Target, subunit IIB of a PTS sugar transporter from Bacillales: MNTILVATSTSENKMNTVADKIRNYCQAENIEAEVIASNVYKADLEEISPAVIVLLGQNVLETDIPIVDGVPFMTTIGENEAFQQIQSHLHT

Starting binder, a nanobody (VHH): QVQLVESGGGVVQPGRSLRLSCAASGSTGRLVAEGWYRQAPGKQRELVASIYFWFGSTNYADSVKGRFTISRDNSKNTMYLQMNSLKPEDTAVYYCYAVYLPSDDPDDDDFGAYWGQGTQVTVSS

Backbone model:
Amino acid sequence: MNTILVATSTSENKMNTVADKIRNYCQAENIEAEVIASNVYKADLEEISPAVIVLLGQNVLETDIPIVDGVPFMTTIGENEAFQQIQSHLHT
Amino acid sequence: QVQLVESGGGVVQPGRSLRLSCAASGSTGRLVAEGWYRQAPGKQRELVASIYFWFGSTNYADSVKGRFTISRDNSKNTMYLQMNSLKPEDTAVYYCYAVYLPSDDPDDDDFGAYWGQGTQVTVSS
């Protein structure tokens, strides 16, 4: 199951915008994935069970789930490369 | 206000090395990301290498993996791109960039991006 968690440890102002960008990339590539945005302090990683976490802000998580730095989606510098990293974690 | 100054470009033969420097001045706030783009004549800009400081990751374009290394000297506020085994295809103007978050407030996500002037690298026999 391909769930992408956009997790923020900073302002929640940008997390939904970043989630929408990632949904658009998924649609453009015909990738079936659910994109969820949440604050890192509210997210239940065991319940959500994401295939990959896109982290906005400093990493405060202790998890074996792959984490991709979300800064490129906030700055528009390196977005394609960041999405390729996300995509690499979406295998079955 | 942040200013970035590149240096270290030049003309070299294939197989040789160059080290580019990007010195930052006037920086305030928290450095979040920095890296290098390049642009060859008639081509679009290509992201070459980047450092992301929130997670502590580095990325490289496939065309430069194993040959280029990005690094930083915090005491000099300077980023470097070590370019080994240079090929004619590496000929381009190289631009550094840096992204800062101007406030310590964790709820502030108003990033500022800054670019250098570019330095020419020419690899030819």

The site combines the target's helical residues K14, V71, P72, M74, T75 and E81, strand residues L55, L56 and I67 to D69, and loops around S11, Q58 and I77. The nanobody approaches with its three CDR loops and part of its framework. Numbering is sequential along each chain, not an antibody scheme, and residues are the binder's unless marked as the target's.

Every structure and binding outcome here is a computer prediction, not a measurement. Each design is built on and compared with the reference, the best design so far, initially the starting nanobody.

Problem: What does V99→M + D107→S do in CDR3?

Solution: The design is predicted to bind more weakly, with no reliable placement on the target. In the reference, V99 rests against target T75, while D107 only grazes target S11 and N13. A longer methionine may fit poorly, but the edits cannot be judged separately.

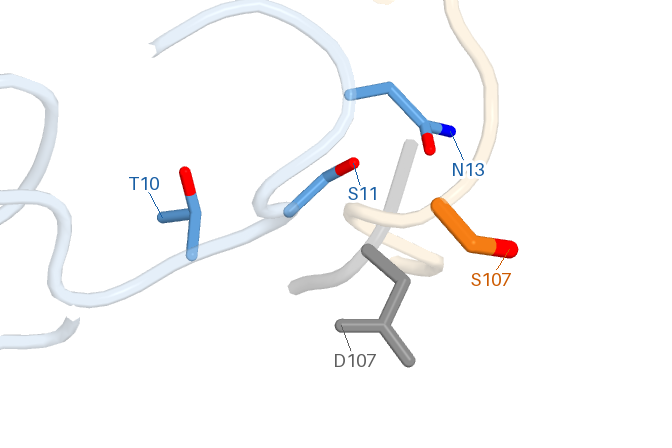
D107→S beside target T10, S11 and N13, with the old side chain gray, the new one orange and target residues blue. Here and below, any dashes link polar atoms that lie close in one sampled model; the text goes by what most predictions agree on, which may be fewer bonds.

Problem: What about D107→E alone?

Solution: Predicted binding is essentially unchanged, so the reference stays. The longer acid settles against target S11, Y37 gains a hydrogen bond to the target's G78 backbone, and W115 meets target I77. Extra contacts need not add up to a benefit.

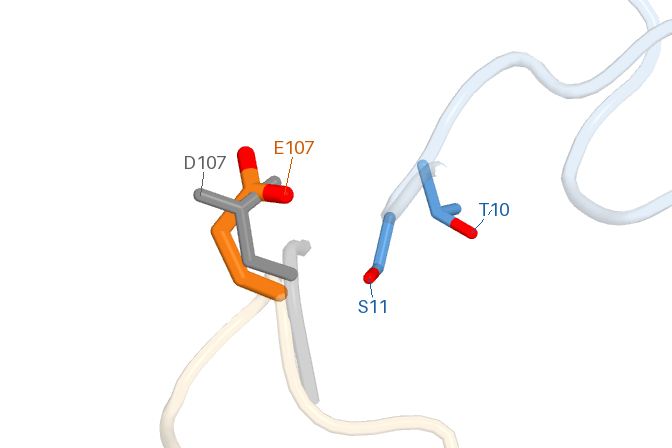
D107→E beside target T10 and S11.

Problem: How does F53→Y + G112→A, in CDR2 and CDR3, compare?

Solution: This design is predicted to bind more tightly and becomes the reference. Neither position holds a lasting target contact, before or after. Y37 gains the bond to target G78, but that also appeared with D107→E, so the contacts leave the gain unexplained.

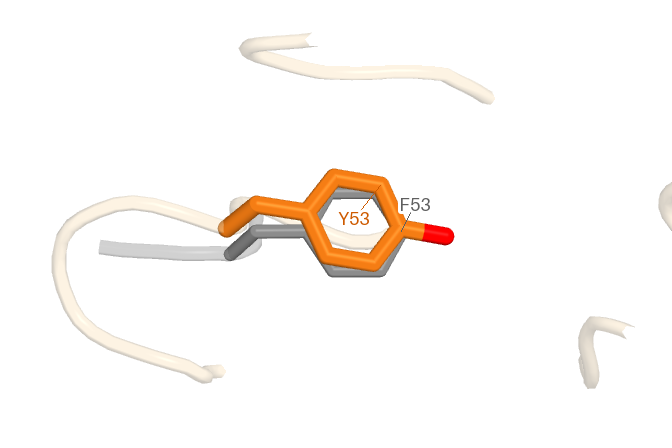
F53→Y, with no target residue near enough to draw.

Problem: What follows from Y52→L + F55→D in CDR2?

Solution: Much weaker binding is predicted, and the binder's position becomes uncertain. In the reference, Y52 covers target D69, V71 and P72, and F55 lies against target L55, N59, I67 and D69. The pair removes both rings and may put an acid beside the target's own.

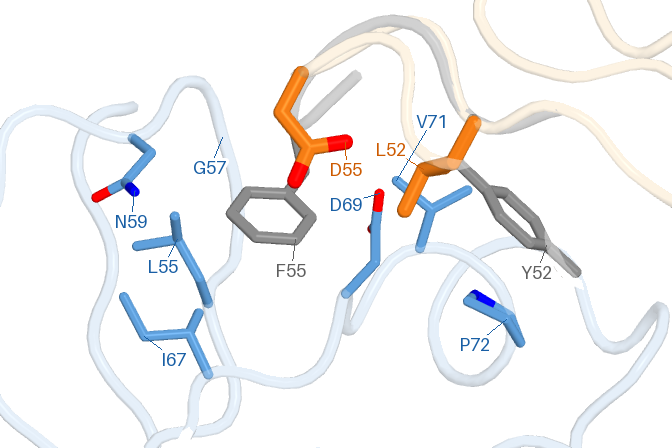
F55→D and Y52→L, laid onto the earlier pose, near target L55, I67, D69, V71 and P72.

Problem: How does S57→L fare in CDR2?

Solution: It is predicted to bind more weakly. Serine brushes target D69, whereas leucine finds no steady partner. A large greasy group may suit this polar edge poorly, though the contacts offer little evidence.

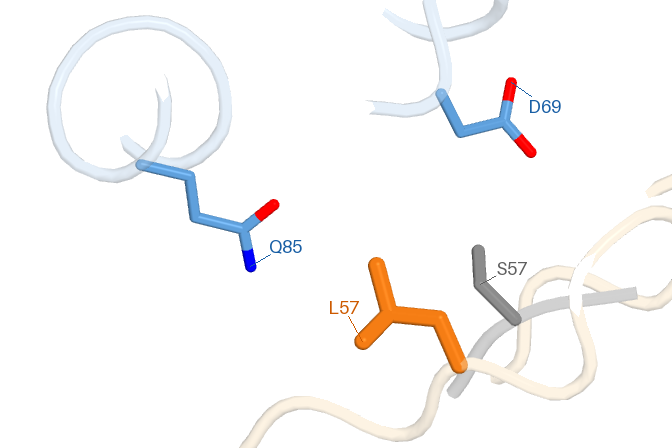
S57→L near target D69 and Q85.

Problem: What does Y97→R do at the base of CDR3?

Solution: The design is predicted to bind more weakly. Arginine keeps tyrosine's contact with target I77 and adds a hydrogen bond to target T76. However, Y37 loses target I77 and G78, and Y52 leaves target D69 for I77. The binder appears to shift without the ring.

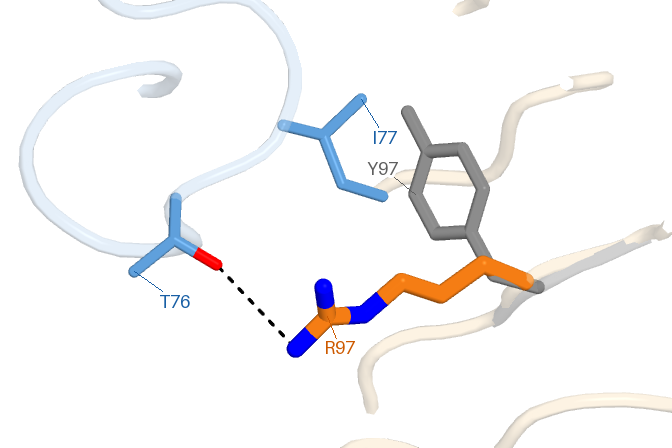
Y97→R near target T76 and I77, with the old binder laid onto the new pose.

Problem: And the opposite charge, Y97→E?

Solution: Again, weaker binding is predicted. Glutamate still touches target I77, but Y37 loses the same contacts, Y52 again reaches target I77, and V32 leaves target V71. Neither charge seems to replace a ring against this hydrophobic residue.

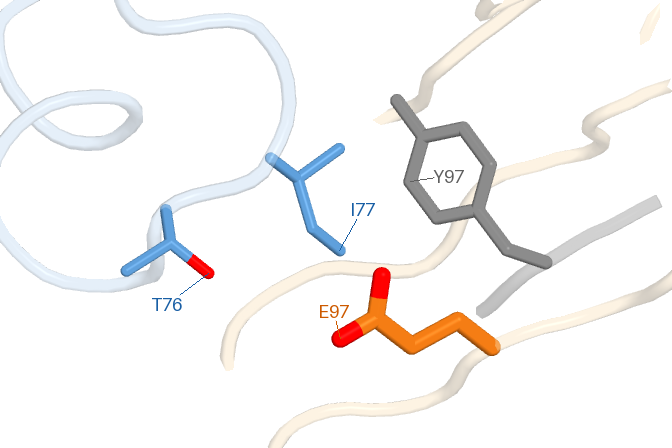
Y97→E near target T76 and I77.

Problem: What happens with Y52→W?

Solution: This edit is predicted to weaken binding. Tryptophan touches target D69, V71 and P72 just as tyrosine does. Despite new contacts elsewhere, V32 and W54 lose target V71, and W54 loses target M74, suggesting that the larger ring displaces its neighbors.

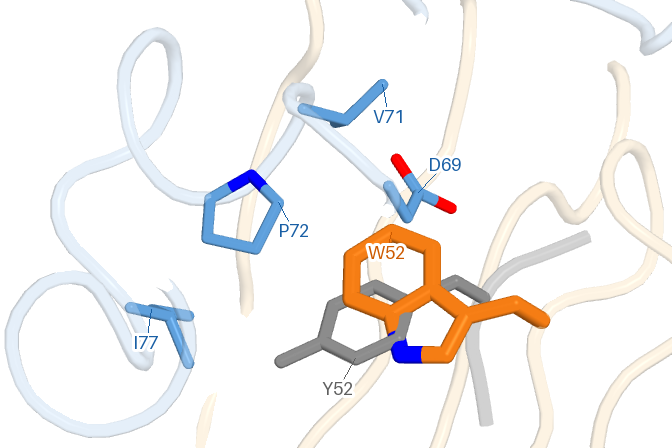
Y52→W beside target D69, V71 and P72.

Problem: How does Y52→Q + S57→T compare?

Solution: Predicted binding is about level, and the reference stands. Glutamine gives up target V71 and P72 but hydrogen-bonds to target D69, while T57 has no steady contact. V32 and W54 lose hydrophobic contacts, and D107 gains a backbone bond with target S11. Polar gains may offset the lost packing.

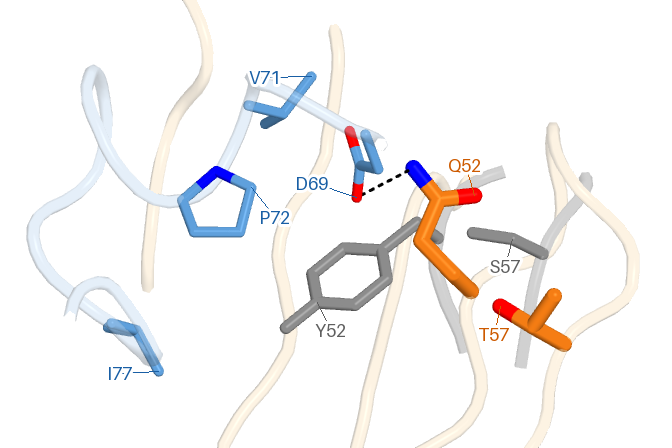
Y52→Q and S57→T near target D69, V71 and P72.

Problem: What does W54→V + N59→Q do in CDR2?

Solution: The design is predicted to bind far more weakly and has no dependable pose. In the reference, W54 spans target G57, V71 and M74, and the binder's N59 hydrogen-bonds to target Q85. Valine probably cannot fill tryptophan's space, though either edit could contribute.

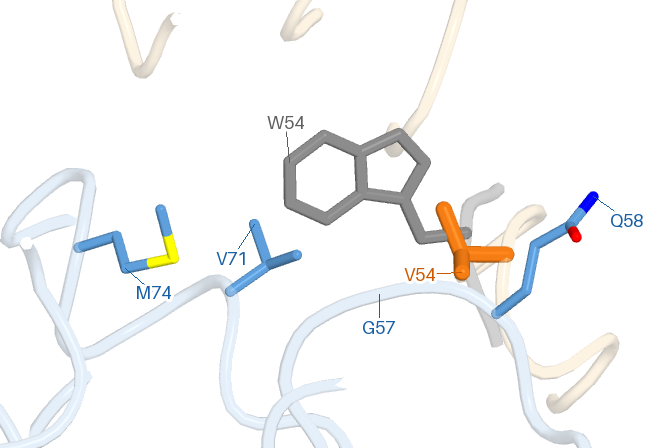
W54→V near target G57, Q58, V71 and M74.

Problem: What about F55→D alone?

Solution: Far weaker binding is predicted, again without a trustworthy pose. This edit therefore suffices for a loss like that of the earlier pair. Aspartate would replace a ring next to target L55, I67 and D69, where it plausibly suffers both burial and charge repulsion.

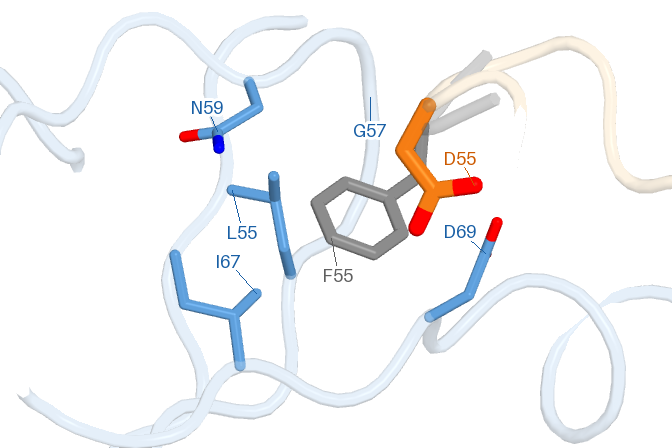
F55→D, laid onto the earlier pose, near target L55, I67 and D69.

Problem: How does V32→I + F111→R, in CDR1 and CDR3, fare?

Solution: It is predicted to bind much more weakly, and no clear arrangement emerges. The reference sets V32 against target V71 and F111 against target M74 and T75. Arginine may be unwelcome on that largely nonpolar surface near target K14, but isoleucine's part is unknown.

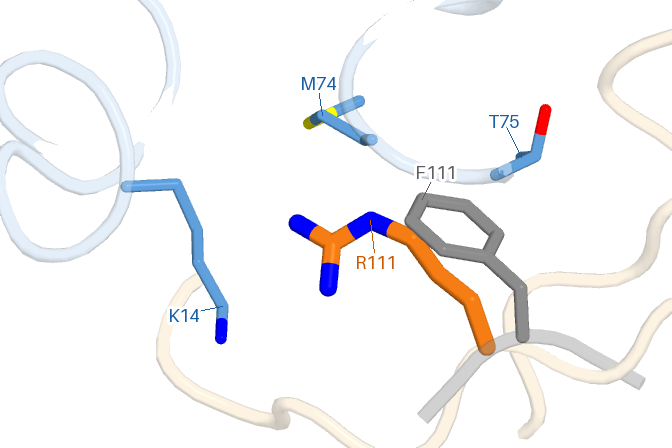
F111→R near target K14, M74 and T75.

Problem: What does the uncharged edit Y97→Q do?

Solution: Predicted binding falls sharply, and the binder cannot be placed with confidence. Charge alone thus cannot explain the earlier results here. The common feature is loss of the aromatic ring against target I77.

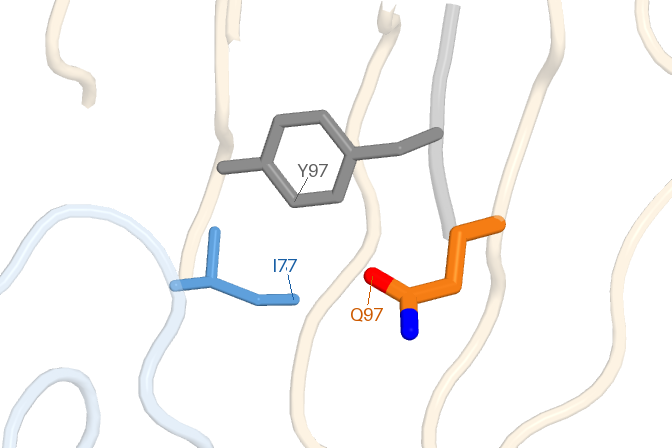
Y97→Q beside target I77.

Problem: What happens with F55→T?

Solution: The design is predicted to bind far more tightly and becomes the reference. Threonine gives up target N59 and I67, keeps L55 and D69, and hydrogen-bonds to target D69 through both side chain and backbone. W54 gains contact with target Q58 and a backbone bond with target N59, while Y52 loses target V71. A small hydroxyl donor seems to complement the acid that aspartate would repel.

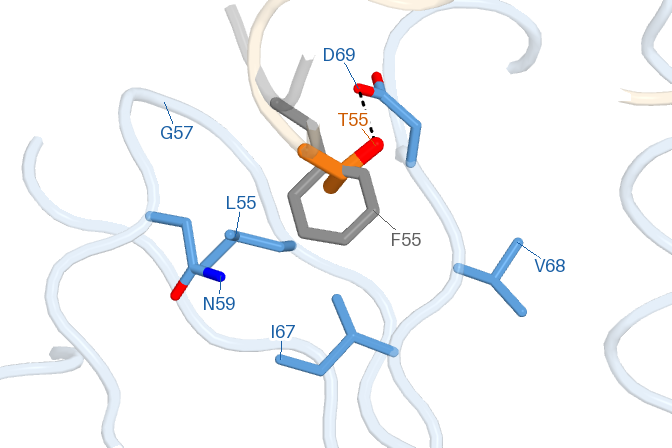
F55→T beside target L55, N59, I67 and D69.

Problem: How does T55→H compare?

Solution: Weaker binding is predicted. Histidine keeps the backbone bond to target D69 and touches target I67, but loses the side-chain bond and the packing against target L55 and D69. Threonine's size and hydroxyl placement apparently matter beyond polarity.

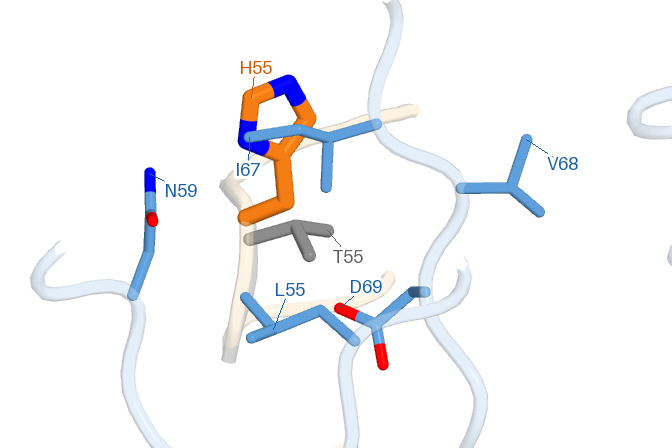
T55→H near target L55, I67 and D69.

Problem: What does R30→P + F111→V do in CDR1 and CDR3?

Solution: This pair is predicted to bind more tightly, making it the reference. Proline drops arginine's hydrogen bond to target Q58, and W54 loses its backbone bond with target N59. Valine preserves the packing on target M74 and T75, while D110 gains a salt bridge with target K14. The smaller side chain may let CDR3 settle, or proline may stiffen CDR1; neither edit is tested alone.

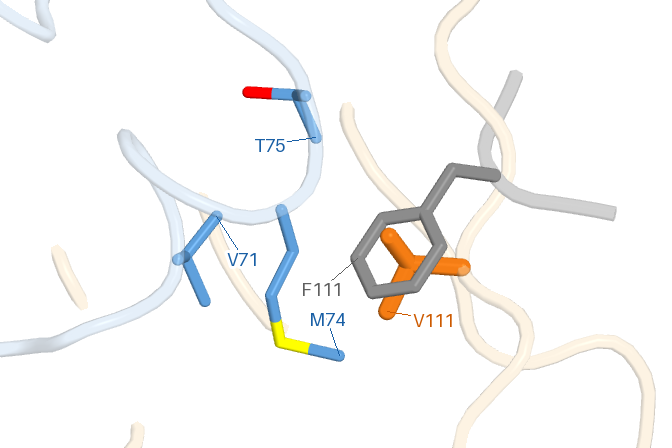
F111→V beside target V71, M74 and T75.

Problem: What follows from Y97→H + D109→E in CDR3?

Solution: The design is predicted to bind more weakly. Histidine still meets target I77, but Y37 loses its bond to target G78, echoing Y97→R and Y97→E. Glutamate touches target S11 and K14 without aspartate's hydrogen bond to S11. Either loss could matter.

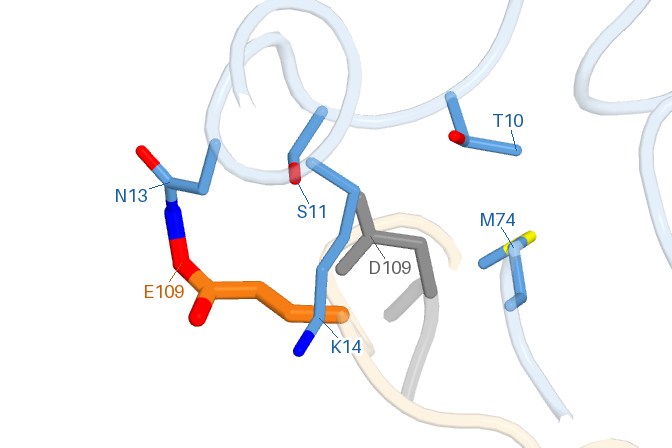
D109→E near target S11, N13 and K14.

Problem: How does T58→I + S103→T, in CDR2 and CDR3, fare?

Solution: Predicted binding hardly moves, and the reference is kept. Neither position engages the target steadily in either form, which may explain the tolerance.

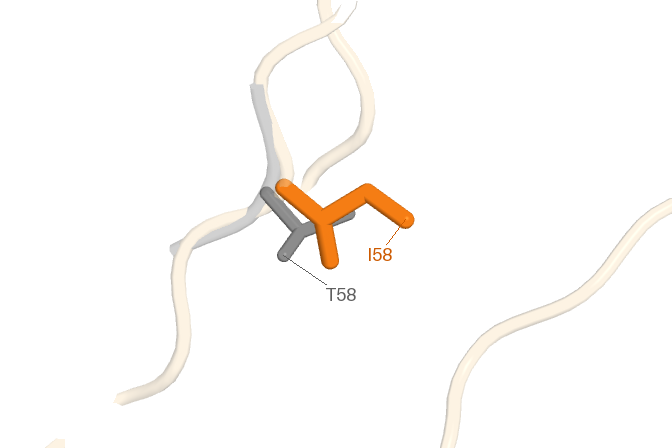
T58→I, with no target residue close enough to show.

Problem: What does Y52→W + T55→D do?

Solution: Binding is predicted to be far weaker, with no credible pose. The reference has Y52 against target D69 and P72, and T55 bonded to target D69. Each new residue was unfavorable alone in an earlier reference, and aspartate also removes threonine's hydroxyl donor.

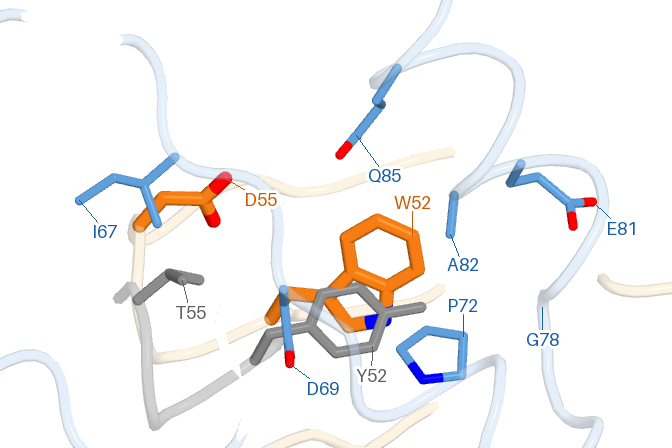
Y52→W and T55→D near target I67, D69 and P72.

The best design overall carries R30→P + F53→Y + F55→T + F111→V + G112→A. It has a confidently modelled interface and is predicted to bind far more tightly than the start.

Final sequence: QVQLVESGGGVVQPGRSLRLSCAASGSTGPLVAEGWYRQAPGKQRELVASIYYWTGSTNYADSVKGRFTISRDNSKNTMYLQMNSLKPEDTAVYYCYAVYLPSDDPDDDDVAAYWGQGTQVTVSS

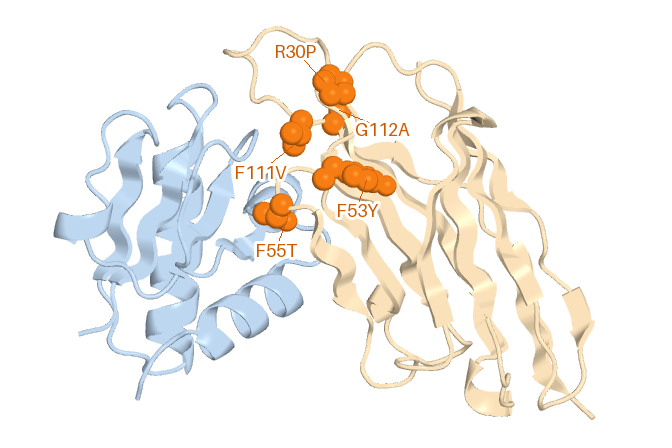
The final complex, with the target pale blue, the binder pale orange and side chains that differ from the start as orange spheres.

The predictions favor a small, neutral hydrogen-bond donor at binder position 55, with threonine facing target D69. Around it, they favor keeping nonpolar cover on target V71, P72, M74 and T75, supplied by V32, Y52, W54, V99 and V111. Target I77 appears to want tyrosine at 97, alongside framework Y37 and W115, with Y37 bonded to the target's G78 backbone. At the polar edge, the best design pairs D109 with target S11 and D110 with target K14.

The predictions argue against aspartate at 55, tryptophan at 52, leucine at 57, and charged or amide side chains at 97. Shrinking W54 and putting arginine at 111 are also suspect, although both are tested only in pairs.